Antibody Fv design against an RNA-binding S4 domain-containing protein

The target was an RNA-binding S4 domain-containing protein: MPIIEFTLAEGSPFIEVNQLLKATGVCDSGGAGKMLVAEGHVSVGGEIETRKTAKIRPGQIVTCGDVRIVVRAS

The starting Fv, numbered sequentially along each chain, was: VH: EVQLVESGGGLMRPGGSLKLSCAASGFTFSDYIMSWVRQTPEKRLEWVAYILVNGKTKYYADTEKGRFTISRDNAKNTLYLQLSSLKIEDTAMYYCVRKNYLESAWDYWGQGTSVTVSS VL: DIKMTQSPSSMYASLGERVTFTCKASQDIDTWLSWFQQRPGKSPKTLIYRATNLHDGVPSRFSGSGSGQDYSLTISSLEYEDMGVYFCLQQASNNPTFGGGTKLELK

A model of the two together, with the target as the first chain:
């Protein structure tokens, strides 16, 4: 399974979940990321996330299928 | 129908280079993680590399880091593997494999392209 | 790396028998395990993903089970078309690894 450490941009307190999926290579657009969320494929902290632009902060773990994303502060 | 067709294999001497290609059709290529897997003459399966959907996030087997480069061209529905500094132990059938990461399933395999490295 | 052990390297069985293949991981892989069949002269074909899920088009005589480090693939009643080599694969890390395979031969 892909296990990705994603570091937030300097000065950014969060990233939107759809943009995180794009930035890590899970999908090729923010719109595709929104669809993955809407279809129930994405979990945050082990719970299904349905908010298409939910804010993801340092220390949170996002999963989509067998891809794991660990979000870190800059 | 899903099709994966590998090409670019051949007979090489140690130290040589090859670029393998895999032409994909019958599915939305940019929705899938793609992988290279090789099968040795002893019939062992060895994972070589995989590449995420956007073509930027890549993972390599520990023994192949620095010698092999995986890439993809989503506009051409093509997966690549650049083999460099070839060794005799790189002799294998090289398979292109599609991964549905939502199901964690390596679900379609090509027919393979043969690479033989000998002196 | 996570080592996957498949033993023995070959088995013999008769048509209609129940056949069980085993795969052991060097550490807990939390059901991130797939099974593949390779028939003579063919590419590998996916049977099972996530330890227990049948891939589309796979006959229901195939089933997967296990957890932690220990996994099994069962053929409930062996058919002639089931001859070949069976491989497991772990996907619990960034470095997927295959077992060495078990060859199934008819008596």
């Amino acid at each position: 399974m892909p296990i990705i450490e994603f570091t937030l941009a300097e000065g950014s307190p969060f990233i939107e979940v759809n943009q995180l999926l794009k930035a890590t290579g899970v999908c090729d657009s923010g719109g595709a990321g929104k669809m993955l969320v809407a279809e129930g494929h994405v979990s945050v902290g082990g719970e299904i996330e349905t908010r298409k632009t939910a804010k993801i902060r340092p220390g949170q773990i996002v999963t989509c299928g067998d891809v794991r994303i660990v979000v870190r502060a800059s | 129908e899903v099709q994966l067709v590998e090409s670019g294999g051949g007979l090489m001497r140690p130290g040589g280079s090859l670029k393998l290609s895999c032409a994909a059709s019958g599915f939305t290529f940019s929705d899938y993680i793609m992988s290279w897997v090789r099968q040795t003459p002893e019939k062992r399966l060895e994972w070589v590399a995989y590449i995420l959907v956007n073509g930027k996030t890549k993972y390599y087997a520990d023994t192949e880091k620095g010698r092999f480069t995986i890439s993809r061209d989503n506009a051409k529905n093509t997966l690549y593997l650049q083999l460099s500094s070839l060794k005799i132990e790189d002799t294998a059938m090289y398979y292109c494999v599609r991964k549905n990461y939502l199901e964690s399933a390596w679900d379609y395999w090509g027919q393979g392209t043969s690479v033989t490295v000998s002196s | 790396d996570i080592k996957m052990t498949q033993s023995p390297s070959s088995m013999y069985a008769s048509l209609g028998e129940r056949v069980t293949f085993t795969c052991k991981a060097s550490q807990d892989i939390d059901t991130w395990l797939s099974w593949f069949q390779q028939r003579p002269g063919k590419s590998p074909k996916t049977l099972i993903y996530r330890a227990t899920n049948l891939h589309d088009g796979v006959p229901s005589r195939f089933s997967g089970s296990g957890s932690g480090q220990d996994y099994s693939l069962t053929i409930s009643s062996l058919e002639y078309e089931d001859m070949g080599v069976y491989f497991c694969l772990q996907q619990a890390s960034n470095n997927p690894t295959f077992g060495g395979g078990t060859k199934l031969e008819l008596k």

All structures and binding effects were computed, with outcomes scored from modelled complexes rather than measured.

1. With heavy V53L + N54G, predicted affinity fell sharply. V53 had made a backbone hydrogen bond with target G25 and rested against target V26 and C27, while N54 lay against G25. Leucine and glycine only grazed these residues, suggesting that the CDR-H2 loop had loosened its hold, though neither swap could be blamed alone.

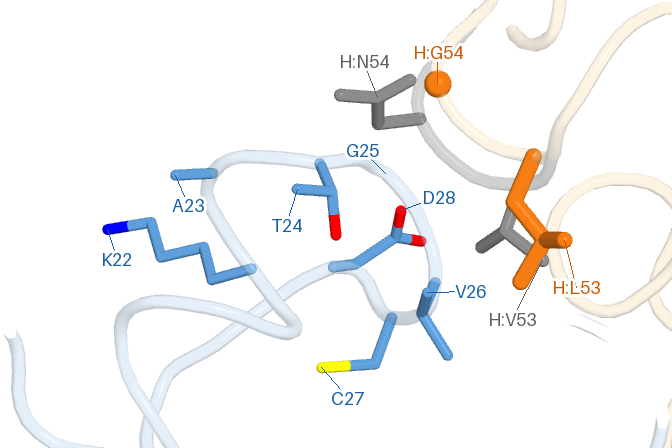
Heavy V53L + N54G beside target K22 through D28, with old side chains gray, new ones orange and target residues blue. These views use one predicted model apiece and draw its polar contacts as dashes; only those that persist from model to model count as bonds in the text.

2. Heavy Y59H + light S93R scored about level with the incumbent, still the starting design. Histidine gave up the tyrosine's packing on target P2 and its hydrogen bond to the target I3 backbone. Arginine kept the backbone bond to target M1. New bonds from heavy N54 to the target K22 and C27 backbones may have compensated.

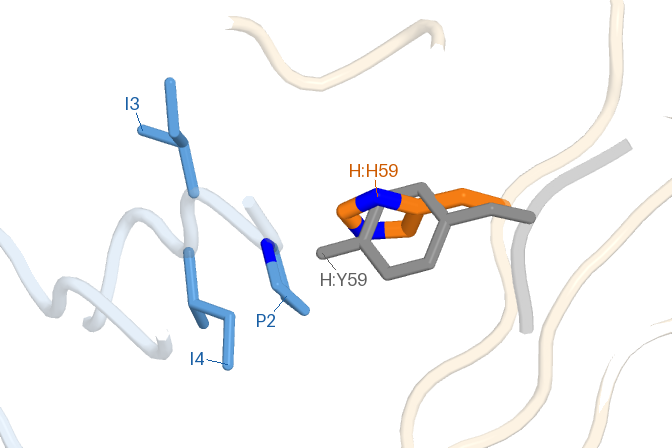
Heavy Y59H with target P2, I3 and I4.

3. Light Q91H was computed to be unfavorable. Histidine retained the backbone bond to target M1 and added a hydrogen bond to target D66, but heavy S104 lost its own bond to that aspartate. The exchange of partners may have been a poor one in these surroundings.

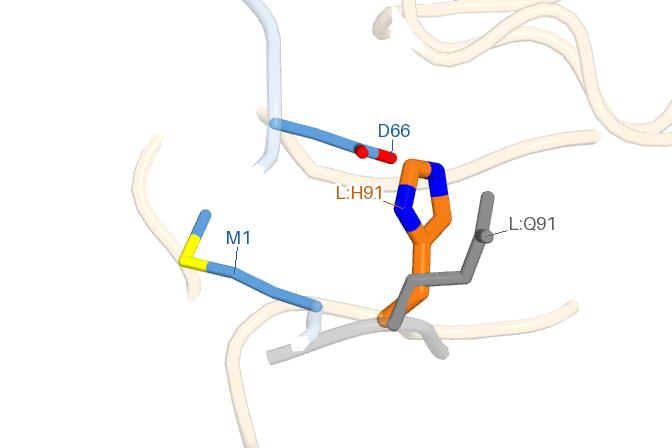
Light Q91H with target M1 and D66.

4. Light W32P + N94Y brought a large predicted loss. W32 had covered target M1 and D66, and N94 had hydrogen-bonded to the backbones of target M1 and I3. The mutant could not be placed reliably on the target, so its contacts were unknown. Losing the broad indole or crowding the target's N-terminus could each have been responsible.

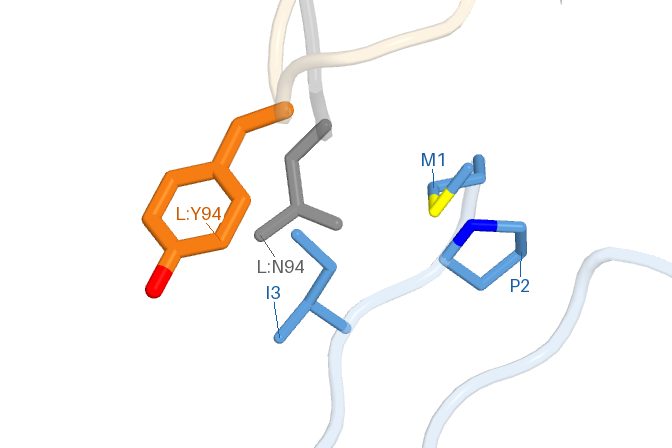
Light N94Y, overlaid on the incumbent's pose, with target M1, P2 and I3.

5. Heavy V53P + N100D was superior by the score and became the incumbent. Proline kept only the contact with target V26, while neighboring heavy N54 took up the backbone bond with target G25 and added one to target K22. Heavy I33 also reached target P2. Proline may have set the loop in a useful shape, but N100D, despite lacking a steady target contact, could also have contributed.

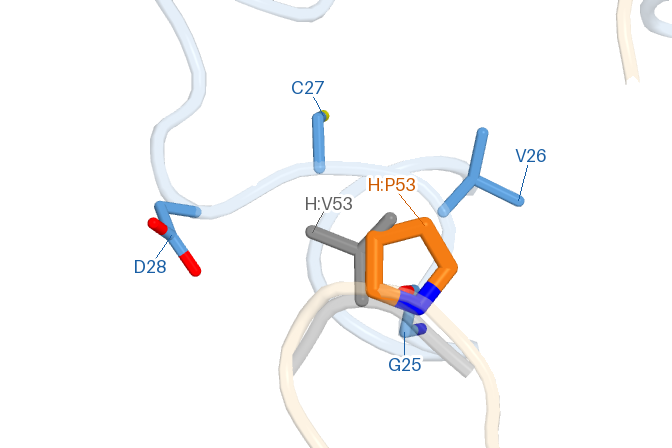
Heavy V53P with target G25, V26, C27 and D28.

6. Predicted affinity rose with heavy K99Y, which was carried forward. Lysine had formed a salt bridge with target D66; tyrosine hydrogen-bonded to that residue and packed against it. A ring that supplies both surface and a hydroxyl donor may suit this spot better than a flexible charge that is costly to strip of water.

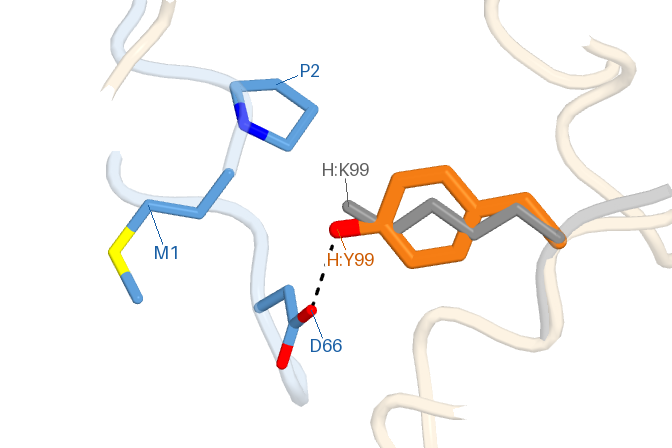
Heavy K99Y with target M1, P2 and D66.

7. Heavy P53I + N54Y was far inferior by the score. Isoleucine touched target G25 as well as V26, but position 54 lost its hydrogen bonds to the target K22, G25 and C27 backbones, making one to target D28 instead. Heavy I33 also left target P2. The two larger side chains seemed to have unseated the loop.

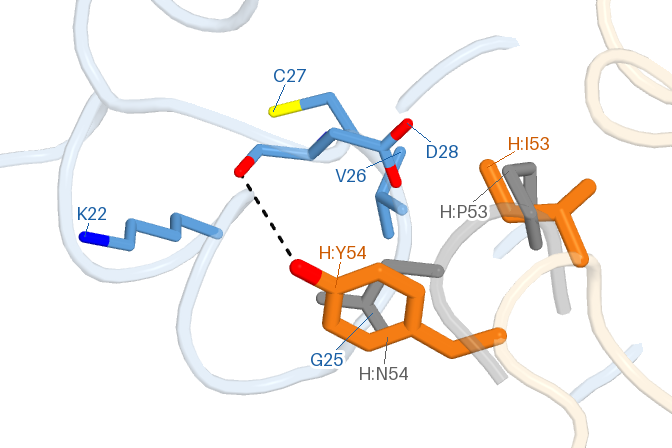
Heavy P53I + N54Y with target K22, G25, V26, C27 and D28.

8. A large predicted loss followed heavy P53V + T57N. The restored valine only brushed target G25 through C27, and asparagine lost threonine's contact with target I4 and its bond to the target T24 backbone. Heavy N54 also let go of its bonds to target G25 and C27, consistent with proline having helped to position it.

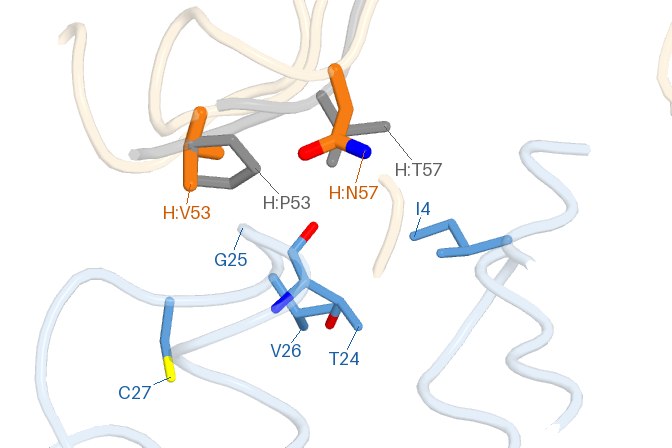
Heavy P53V + T57N with target I4, T24, G25, V26 and C27.

9. Heavy Y101F + light Q91H was computed to be favorable, and both swaps entered the incumbent. Phenylalanine preserved the packing against target V26, C64 and V67 and the backbone bond with target D66, so this nonpolar patch apparently needed no hydroxyl. Histidine kept the backbone bond to target M1 but dropped a bond that glutamine had by then formed with D66. Light W32 gained a hydrogen bond to D66, and heavy N74 one to target D28. Q91H alone had scored worse earlier, which hinted at Y101F, but the background had changed too.

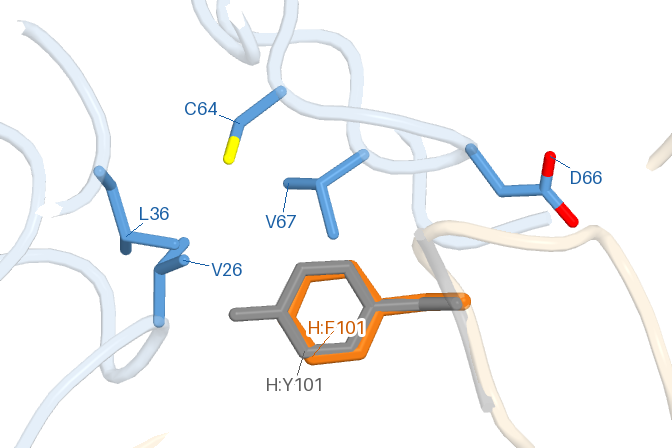
Heavy Y101F with target V26, L36, C64, D66 and V67.

10. Heavy D31S + light W32Y left predicted affinity essentially unchanged, and the incumbent stayed. Heavy position 31 had no persistent target contact either way. Tyrosine covered target M1 and D66 as tryptophan had, without the hydrogen bond to D66, suggesting that the aromatic face mattered more than that bond.

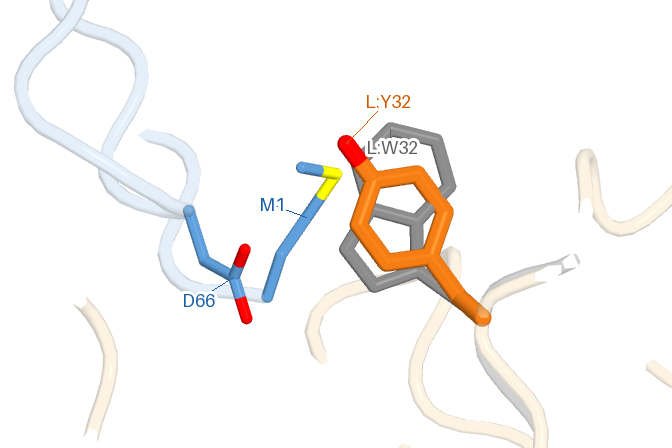
Light W32Y with target M1 and D66.

11. Heavy S30D + S104E was computed to be strongly unfavorable. S30 had sat at the fringe of target D28, and S104 had hydrogen-bonded to target D66. No dependable complex emerged for the mutant. Each swap put a carboxylate near a target aspartate, making charge repulsion a plausible cause at either site.

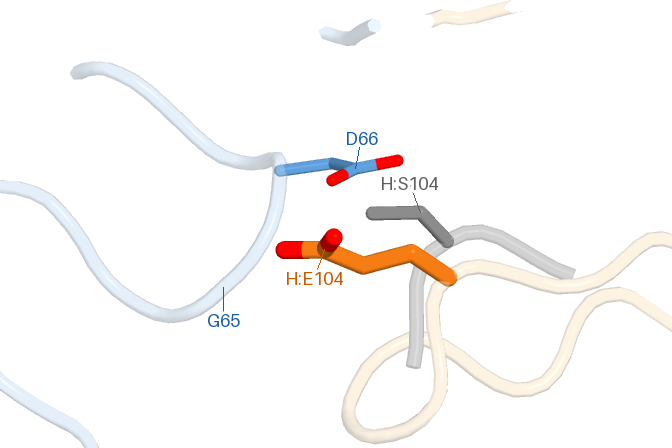
Heavy S104E, overlaid on the incumbent's pose, with target G65 and D66.

12. Heavy S30K + T57N produced no clear predicted gain or loss and was not kept. Lysine formed a salt bridge with target D28, while heavy N74 lost its bond there, perhaps an even trade. This time asparagine preserved both of threonine's contacts, with target I4 and T24. That pointed toward the removal of proline as the likelier problem in mutant 8.

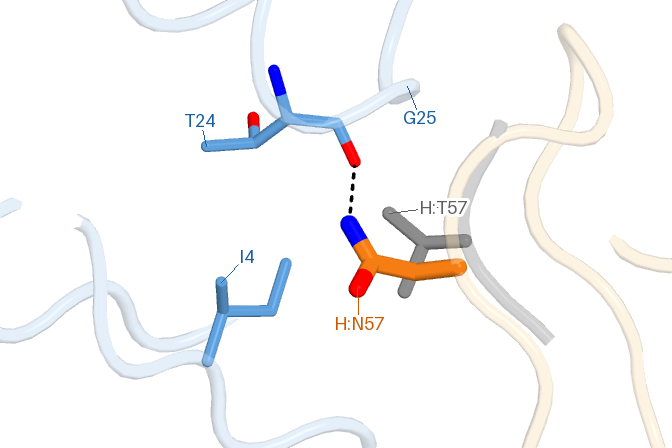
Heavy T57N with target I4, T24 and G25.

13. Predicted affinity dropped steeply with heavy F101I + light S93I. Isoleucine at heavy 101 kept the backbone bond with target D66 but lost the packing against target V26, C64 and V67, probably because it lacked the ring's reach. At light 93, the backbone bond to target M1 disappeared. Both sites weakened together, so their shares of the loss remained uncertain.

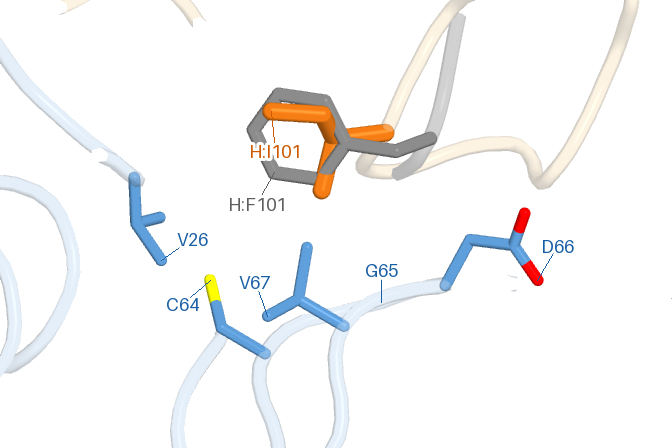
Heavy F101I with target V26, C64, G65, D66 and V67.

14. Heavy K56L + L102M was roughly equal by the score, leaving the incumbent in place. Leucine at 56 settled against target A23, which lysine had only skimmed. Methionine at 102 met target H41 and C64 just as leucine had, so either nonpolar side chain seemed adequate there.

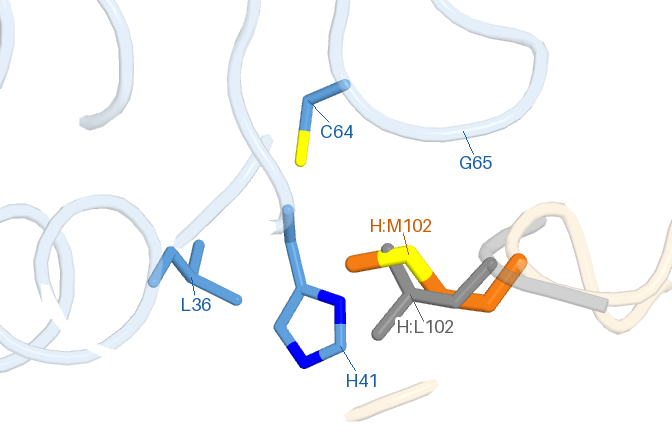
Heavy L102M with target L36, H41, C64 and G65.

15. For heavy S30N + Y99L, the predicted loss was large. Position 30 remained marginal to target D28, although heavy N54 and N74 lost their contacts with that residue. Leucine at 99 surrendered both the hydrogen bond and the packing with target D66. Unlike lysine or tyrosine, it offered the carboxylate no polar partner, making it the likelier cause.

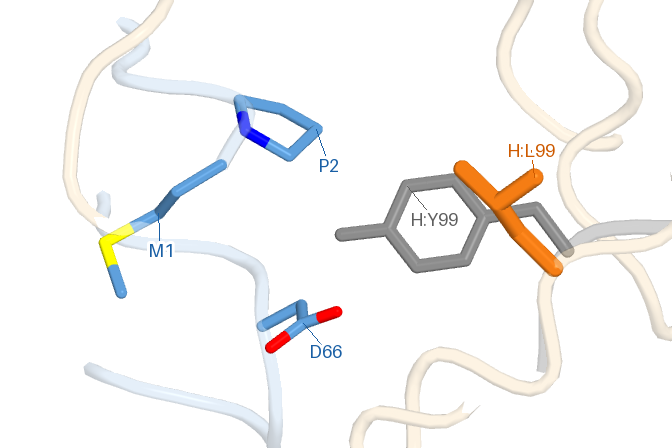
Heavy Y99L with target M1, P2 and D66.

16. Heavy N54Y alone was computed to be about neutral and was not adopted. Tyrosine lost the bonds to target K22 and C27 but kept the backbone bond with target G25 and lay along G25 through D28. Heavy K56 took over the bond to K22. The ring was thus tolerated beside proline, which cast suspicion on P53I, or the pairing, in mutant 7.

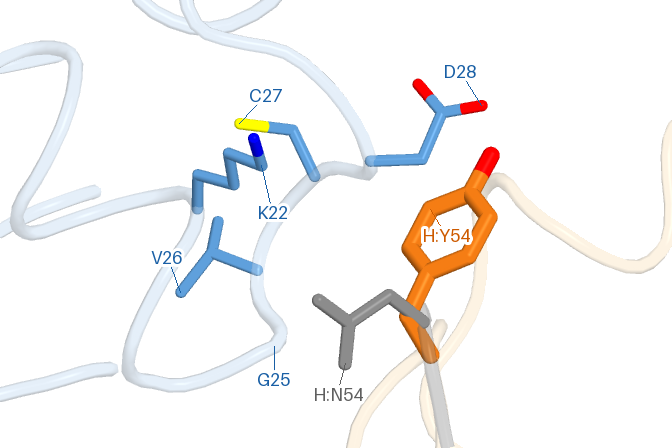
Heavy N54Y with target K22, G25, V26, C27 and D28.

17. Heavy P53R + Y59N was inferior by the score. Arginine made more contacts than proline, including hydrogen bonds to the target G25 and V26 backbones. However, asparagine at 59 lost touch with target P2 and I3, heavy I33 left P2, and heavy Y50 lost its bond to target M1. The weaker hold on the N-terminus may have outweighed the additions.

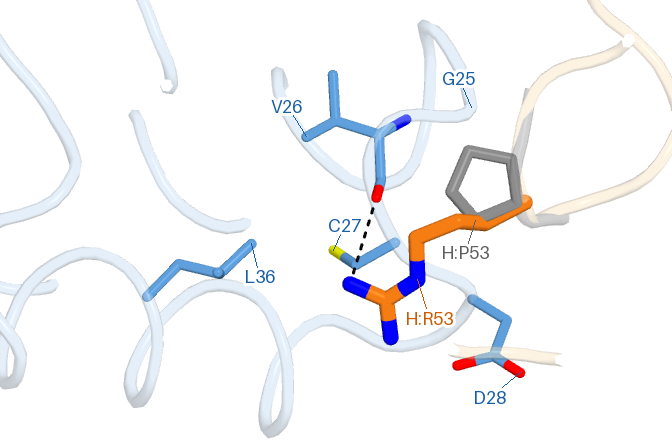
Heavy P53R with target G25, V26, C27, D28 and L36.

18. With light A92Y, predicted affinity held about steady, and the swap was not retained. Tyrosine pressed against target M1, which alanine had scarcely reached, but heavy Y50 lost its hydrogen bond to the M1 backbone. The two effects may have cancelled.

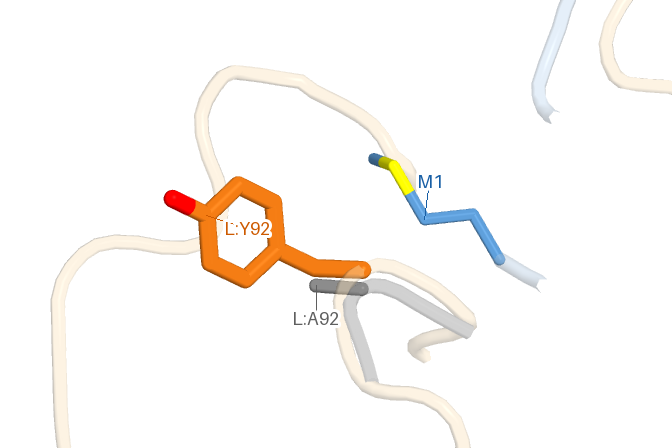
Light A92Y with target M1.

The best design was mutant 9, far superior to the start by the score and with a confidently modelled interface. It carried heavy V53P + K99Y + N100D + Y101F + light Q91H: VH: EVQLVESGGGLMRPGGSLKLSCAASGFTFSDYIMSWVRQTPEKRLEWVAYILPNGKTKYYADTEKGRFTISRDNAKNTLYLQLSSLKIEDTAMYYCVRYDFLESAWDYWGQGTSVTVSS VL: DIKMTQSPSSMYASLGERVTFTCKASQDIDTWLSWFQQRPGKSPKTLIYRATNLHDGVPSRFSGSGSGQDYSLTISSLEYEDMGVYFCLQHASNNPTFGGGTKLELK

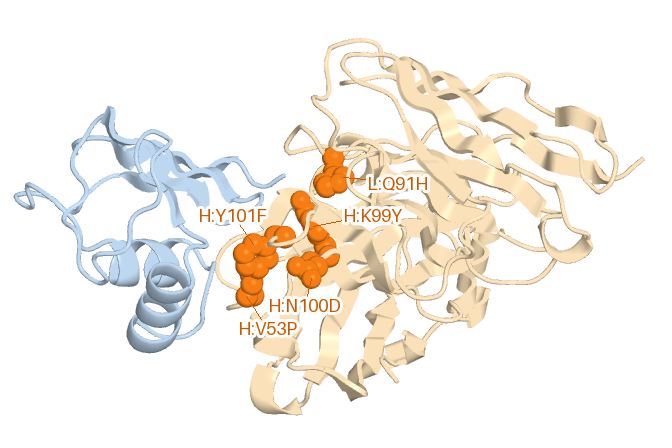
The final complex, with the target pale blue, the binder pale orange and side chains that differ from the start as orange spheres.

Overall, the predictions favored an aromatic ring at heavy 101 against target V26, C64 and V67, with nonpolar leucine or methionine beside it at 102. Around target D66, they favored neutral hydrogen-bond donors: tyrosine at heavy 99, the one improving swap tested alone, and serine at heavy 104. Along target K22 through D28, they favored proline at heavy 53 followed by a residue that kept the backbone bond with G25, either asparagine or tyrosine. The target's N-terminus was held by heavy Y50 and Y59, an aromatic at light 32, and backbone bonds from light 91 and 93.

The predictions argued against acidic side chains near target D28 and D66, aliphatic replacements for the rings at heavy 99 and 101, proline at light 32, and removal of proline at heavy 53, although all these warnings came from paired swaps. Extra contacts at the rim, from heavy 30 and 56 or light 92, brought no clear predicted gain.